The starting design is an 83-residue helical minibinder set against RidA, an enamine deaminase of the YjgF/YER057c/UK114 family from Micrococcales. All structures and binding effects described here come from computation rather than measurement.

Target: MSAGVRRVPEESNGALSSSVTVIGETAYTTVIPLDAEGRLVEGITAQSEAVIDALEVDLAAVGAGLADIAHLTIYLRDLAEHRPAFNEVYARRFGDRVPVRCAVGVAELARPTMLVELTAIAAVPRG

Starting binder: MSEEEREKKEAFKQTIIRVLERMAEYPSVSPAMKALLRRLVAMLEQGADAESVRKVMQEMLEHAPGSGHLRNVFALIEAYFAM

Structure prediction before any mutation:
């Protein structure tokens, strides 16, 4: 019996990354700031809302929520410029139940106007 | 369905509604998609049946056929109706 990676959804449908993966009781996801039409949302505040919304969607697929995030890595372009606005959105969305987190300034993200990307490690509730 | 299961299903629906409401407020989303997102919220709040909701979801996918984010939200809605 192998310890396997569960993918949610099971198939990628041509995407290069899974939305959520699970090993045991631990979920993994990474998110970028897209709107409902697959377009990059503009500006750091709107992008911060979009990536946190995307986290919530990915985690809900495995029965988890933002409060189940154990570790959050925050990639920001122009860290000093953008961290205050990201932190304002983050504080409102996470409240008092915050993960261990790491914020890192990066030179580039996948798209020219993408300012933030998040990766999260979360607990999957037993039910 | 137990009381606990009913409470979990209602909480899951509220999570979906909250997500849809936030998506509808993104400045970049087209007026047509915004209207469809708000319609979907209203339908879920009013207890619309799965068939009616799926018709709206299909219309939204026709507006944004390549949107993985939208498909992920729709998977939550399908899971909700399967509960």
């Amino acid at each position: 019996m192998s310890a396997g990676v569960r993918r949610v959804p099971e198939e990628s449908n041509g995407a290069l990354s899974s939305s959520v993966t699970v090993i045991g009781e631990t979920a993994y996801t990474t998110v970028i700031p897209l709107d409902a039409e697959g377009r990059l949302v503009e500006g750091i505040t709107a992008q911060s809302e979009a990536v946190i919304d995307a986290l919530e969607v990915d985690l809900a697929a495995v029965g988890a929520g933002l409060a189940d995030i154990a570790h959050l890595t925050i990639y920001l372009r122009d860290l000093a410029e953008h961290r205050p606005a990201f932190n304002e959105v983050y504080a409102r969305r996470f409240g008092d139940r915050v993960p261990v987190r790491c914020a890192v300034g990066v030179a580039e993200l996948a798209r020219p106007t993408m300012l933030v990307e998040l990766t999260a490690i979360a607990a999957v509730p037993r039910g | 369905m137990s009381e606990e299961e009913r409470e979990k299903k209602e909480a899951f629906k509220q999570t979906i509604i909250r997500v849809l409401e936030r998506m509808a407020e993104y400045p970049s989303v087209s007026p047509a998609m915004k209207a469809l997102l708000r319609r979907l919220v209203a339908m879920l709040e009013q207890g619309a049946d799965a068939e009616s909701v799926r018709k709206v979801m299909q219309e939204m996918l026709e507006h944004a056929p390549g949107s993985g984010h939208l498909r992920n939200v729709f998977a939550l809605i399908e899971a909700y109706f399967a509960m």

The binder's first and fourth helices lie against a helical stretch of the target that includes Asp53, Val57 and Ala60. The loops following its first helix and preceding its fourth meet a target loop around Asp35, Ala36 and Glu37. Each variant is compared with the template, the best design so far, which initially is this one.

## Variant 1: Leu76Gly

True or false: Leu76Gly weakens predicted binding. True, and by a wide margin. Leu76, on the binder's fourth helix, rests on the target's Val57, Ala60 and Ala61, whereas the glycine variant finds no reliable docking position. Glycine probably both strips away this nonpolar cover and loosens the helix.

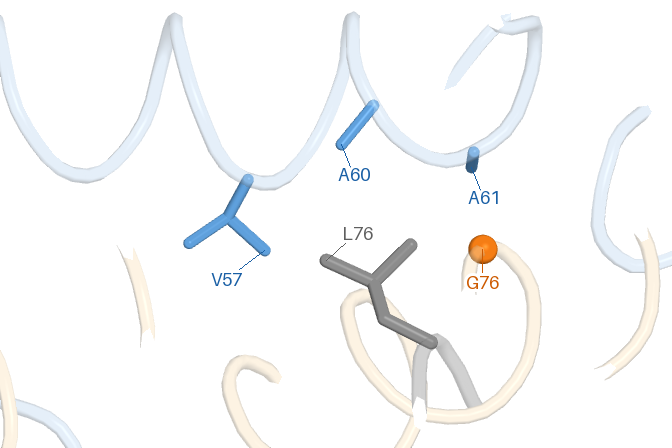
Leu76Gly beside the target's Val57, Ala60 and Ala61, with the old side chain in gray, the new in orange and target residues in blue. The close-ups each come from a single predicted structure, whose polar contacts are dashed; the discussion ignores those that don't recur across predictions.

## Variant 2: Asn72Lys

Would Asn72Lys disrupt binding to the target? No, it enhances predicted binding. Asn72, also on the fourth helix, hydrogen-bonds to the target's Ser19. Lysine lies along Ser19, Val57 and Asp58 and forms a salt bridge with Asp58, so its length and positive charge both seem useful. This variant becomes the template.

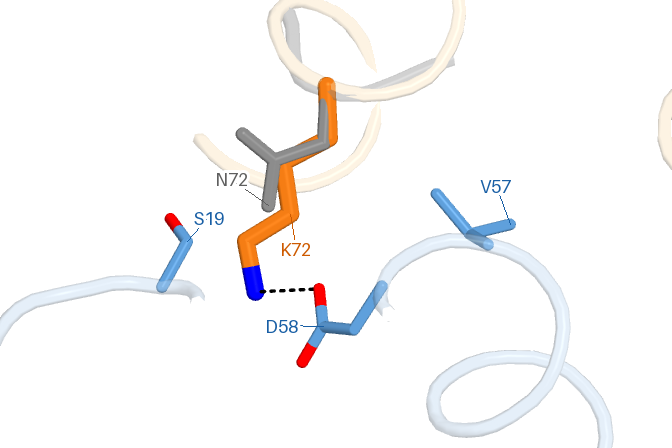
Asn72Lys with the target's Ser19, Val57 and Asp58.

## Variant 3: Lys72Glu

Is the Lys72Glu variant a poorer binder than the template? Yes, it is predicted to be far poorer. Glutamate hydrogen-bonds to the target's Ser19, but loses the Val57 contact and puts a negative charge near Asp58. Attraction has probably turned into repulsion.

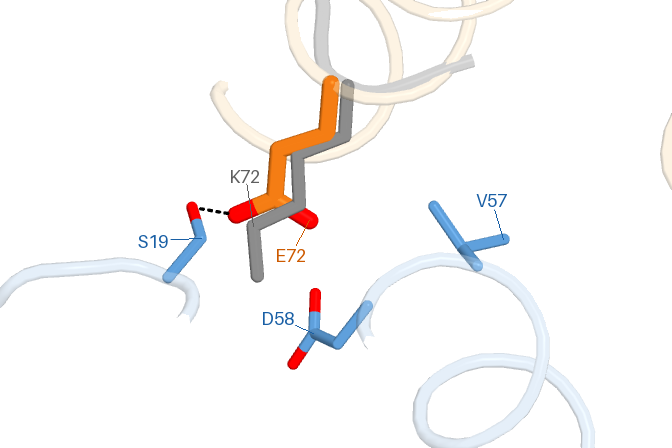
Lys72Glu with the target's Ser19, Val57 and Asp58.

## Variant 4: Arg22Tyr

Which direction does affinity move with Arg22Tyr? Sharply downward, in the model. Arg22, on the binder's first helix, forms salt bridges with the target's Asp53 and Glu56. Tyrosine still touches Asp53 and Arg93 but makes neither bridge. That loss appears to outweigh any relief from removing a positive charge near the target's Arg93.

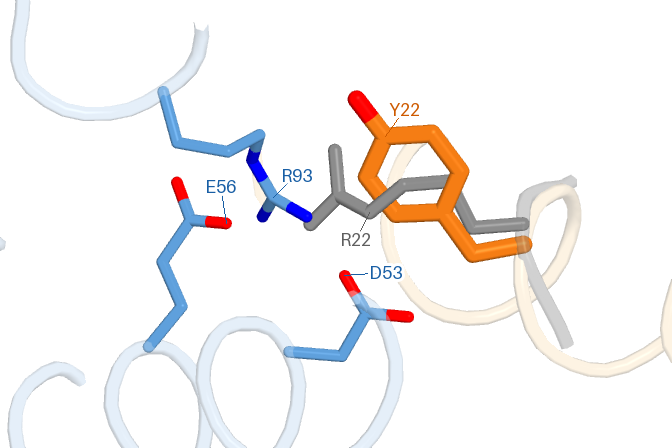
Arg22Tyr with the target's Asp53, Glu56 and Arg93.

## Variant 5: Arg22Asn

Is the effect of Arg22Asn on predicted affinity positive, negative or null? Negative. Asparagine hydrogen-bonds to the target's Asp53, but this neutral link seems a poor replacement for arginine's salt bridges. A new bridge from the binder's Lys72 to the target's Glu10 does not rescue the variant.

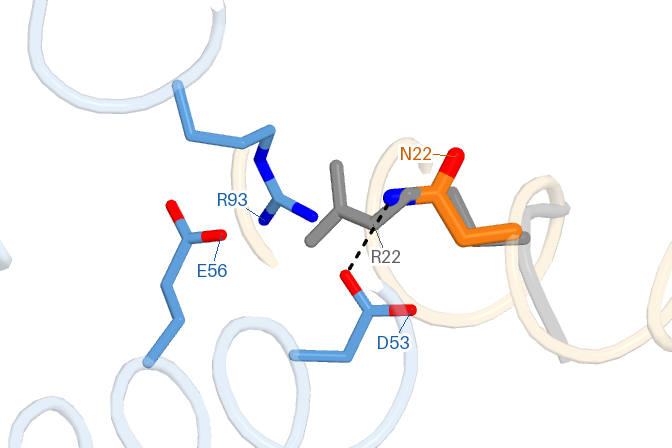
Arg22Asn with the target's Asp53, Glu56 and Arg93.

## Variant 6: Lys72Phe

Does Lys72Phe disrupt association with the target? Yes, modelled association suffers badly. The ring touches the target's Val8, Pro9, Ser19, Val57 and Ala61, but the Asp58 salt bridge disappears. The binder also shifts, breaking the bridge from its Arg18 to the target's Glu56. Extra nonpolar contact apparently cannot repay these losses.

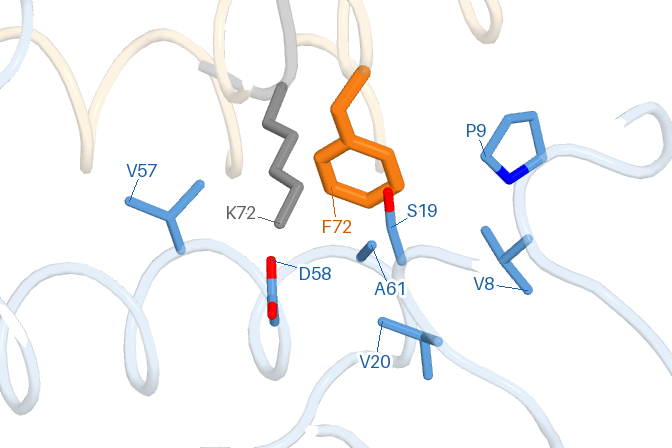
Lys72Phe among target residues including Val8, Pro9, Ser19, Val57, Asp58 and Ala61.

## Variant 7: Leu76Val

True or false: Leu76Val makes the design a weaker binder. True, its predicted binding weakens. Valine keeps contact with the target's Val57 and Ala61 but no longer reaches Ala60. Together with the milder loss here than with glycine, this suggests that the patch rewards a nonpolar side chain with leucine's reach.

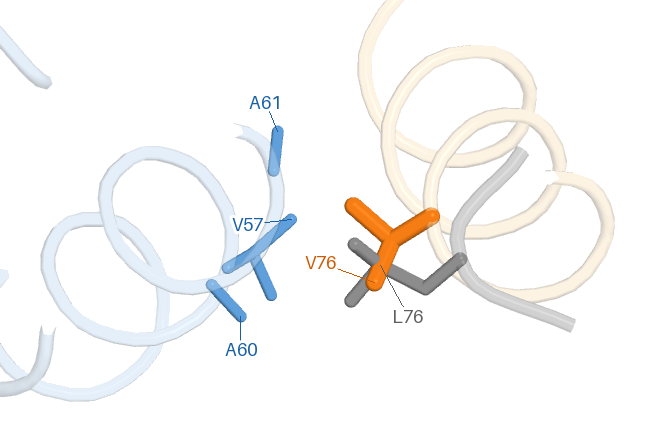
Leu76Val with the target's Val57, Ala60 and Ala61.

## Variant 8: Val19Phe

Would Val19Phe disrupt binding to the target? No, computed binding improves. On the binder's first helix, Val19 touches only the target's Val57, while phenylalanine spreads across Glu56, Val57 and Ala60. The broader cover likely explains the gain, even though the binder's Leu76 gives up its own Val57 contact. The template now carries Val19Phe+Asn72Lys.

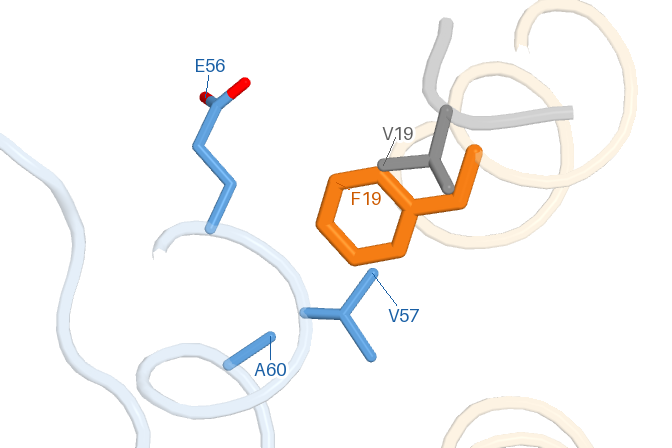
Val19Phe with the target's Glu56, Val57 and Ala60.

## Variant 9: Leu70His

Is the Leu70His variant a poorer binder than the template? Yes, much poorer by prediction. Leu70, on the fourth helix, sits against Ala36 in the target's loop. Histidine hydrogen-bonds to that residue's backbone, but the binder's Ser67 loses its own bond there and its contact with the target's Glu37. The polar ring seems to upset the fit around this loop.

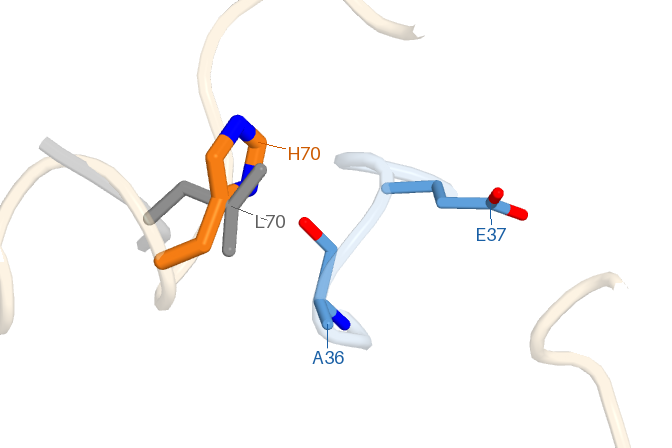
Leu70His with the target's Ala36 and Glu37.

## Variant 10: Phe12Arg

Which way does predicted affinity move with Phe12Arg? Essentially nowhere. Phe12, on the first helix, only grazes the target's Ala60, and arginine makes no lasting contact. The position is probably too peripheral to matter much, and the template keeps phenylalanine.

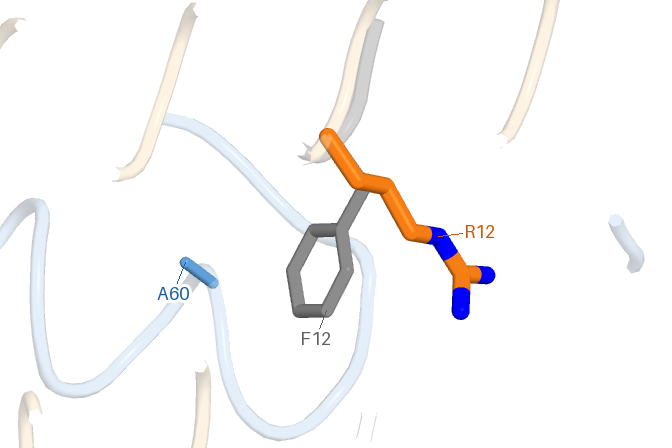
Phe12Arg near the target's Ala60.

## Variant 11: Tyr26Val

Is the effect of Tyr26Val on affinity positive, negative or null? Positive, in the model. Tyr26, in the loop after the first helix, contacts the target's Asp35, Val41 and Ala50 and hydrogen-bonds to Asp53. Valine merely brushes Asp35 and Val41, so its own contacts do not explain the gain. The smaller residue may free the binder's Arg22, which trades its salt bridge to the target's Glu56 for one to Glu49 and settles against Asp53. Tyr26Val joins the template.

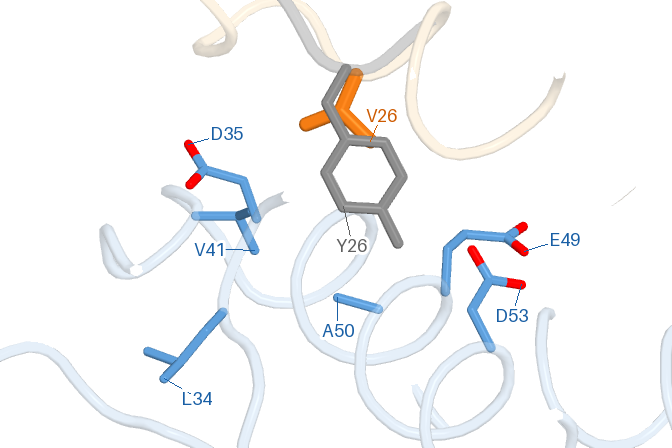
Tyr26Val among target residues including Asp35, Val41, Glu49, Ala50 and Asp53.

## Variant 12: Val73Arg

Does Val73Arg disrupt association with the target? Yes, severely, according to the prediction. Val73, on the fourth helix, rests on the target's Val57. Arginine gains a salt bridge with Asp58, but the binder shifts and its Phe19 leaves the target's Glu56 and Ala60. A long, charged side chain probably cannot fit this nonpolar spot.

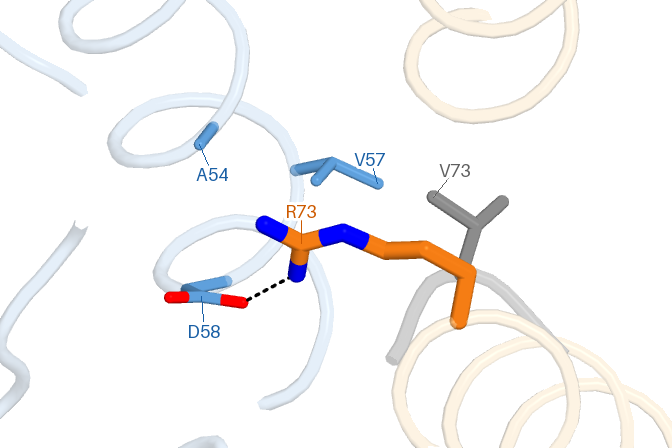
Val73Arg with the target's Ala54, Val57 and Asp58, the old binder overlaid on the new pose.

## Variant 13: Met33Ala

True or false: Met33Ala weakens binding. False; predicted binding barely shifts. Either residue at this position on the binder's second helix touches the target's Glu37, suggesting that methionine's extra length adds little. The template is unchanged.

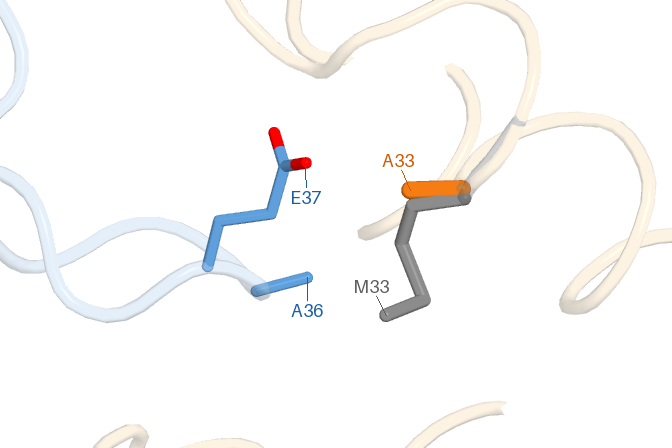
Met33Ala with the target's Ala36 and Glu37.

## Variant 14: Ser30Tyr

Would Ser30Tyr disrupt binding to the target? No, modelled binding looks undisturbed. Ser30, in a binder loop, hydrogen-bonds to the target's Glu37 through both backbone and side chain. Tyrosine keeps the backbone bond and exchanges the other for contact with Glu37 and Arg39, apparently an even trade. Serine stays.

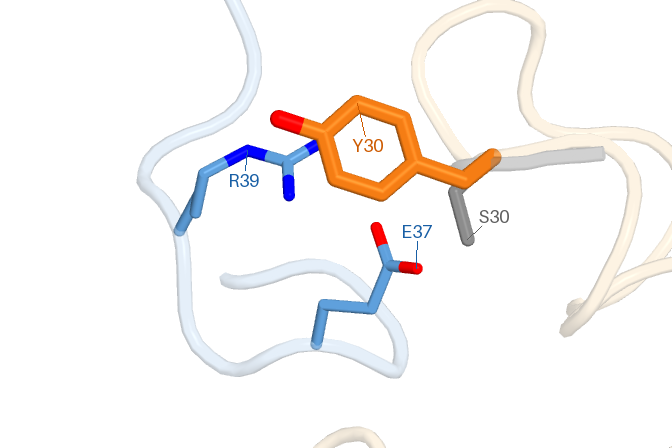
Ser30Tyr with the target's Glu37 and Arg39.

## Variant 15: Leu70Trp

Is the Leu70Trp variant a poorer binder than the template? Yes, the predicted loss is large. Leucine fits against the target's Ala36, but with tryptophan no dependable bound arrangement emerges. As with histidine, a rigid ring may not suit the space, though there are no contacts to confirm this.

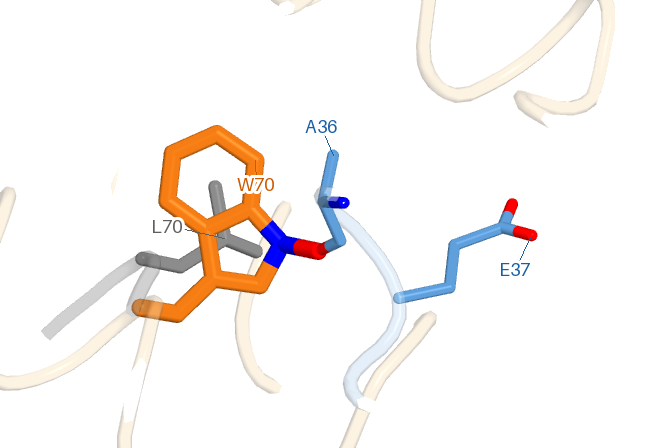
Leu70Trp with the target's Ala36 and Glu37.

## Variant 16: Arg22Gln

Which direction does computed affinity move with Arg22Gln? Downward. The template's arginine bridges to the target's Glu49 and Asp53, while glutamine only skims Asp53, Glu56 and Arg93. Every neutral replacement tried here fares worse, which points to the value of the positive charge.

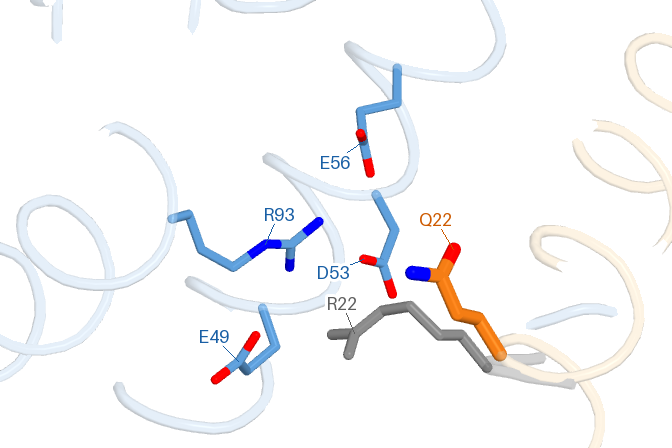
Arg22Gln with the target's Glu49, Asp53, Glu56 and Arg93.

## What this target wants

The best design overall carries Val19Phe+Tyr26Val+Asn72Lys. It is predicted to bind far better than the starting design, and its interface is modelled with confidence.

Final binder: MSEEEREKKEAFKQTIIRFLERMAEVPSVSPAMKALLRRLVAMLEQGADAESVRKVMQEMLEHAPGSGHLRKVFALIEAYFAM

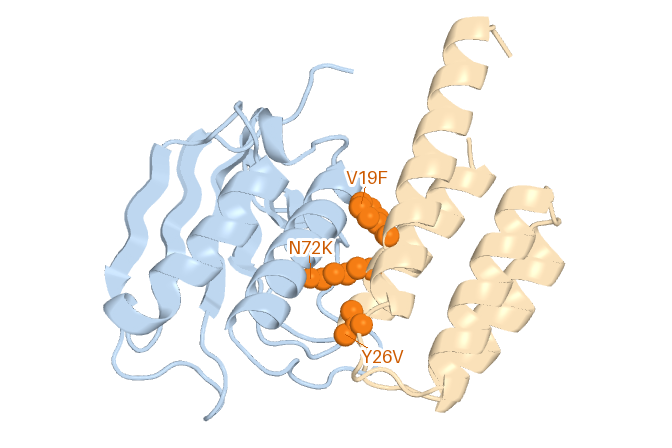
The final complex, with the target in pale blue, the binder in pale orange and the side chains that differ from the start as orange spheres.

The predictions favor nonpolar cover over the target's Val57, Ala60 and Ala61, supplied by a broad Phe19, a compact Val73 and a full-length Leu76 on the binder. On either side they favor long, positive side chains: the binder's Arg22 for the target's Glu49 and Asp53, and its Lys72 for Asp58.

At the target's loop, the models prefer the binder's Leu70 against Ala36, with its Ser28, Ser30 and Ser67 supplying hydrogen bonds nearby. Binder position 26 does better with valine than tyrosine, while positions 12, 30 and 33 tolerate the substitutions tried.

The predictions argue against neutral residues at binder position 22, an acid or an aromatic ring at 72, rings at 70, arginine at 73 and shorter side chains at 76. A new contact is a poor bargain when it displaces the ones already holding the interface together.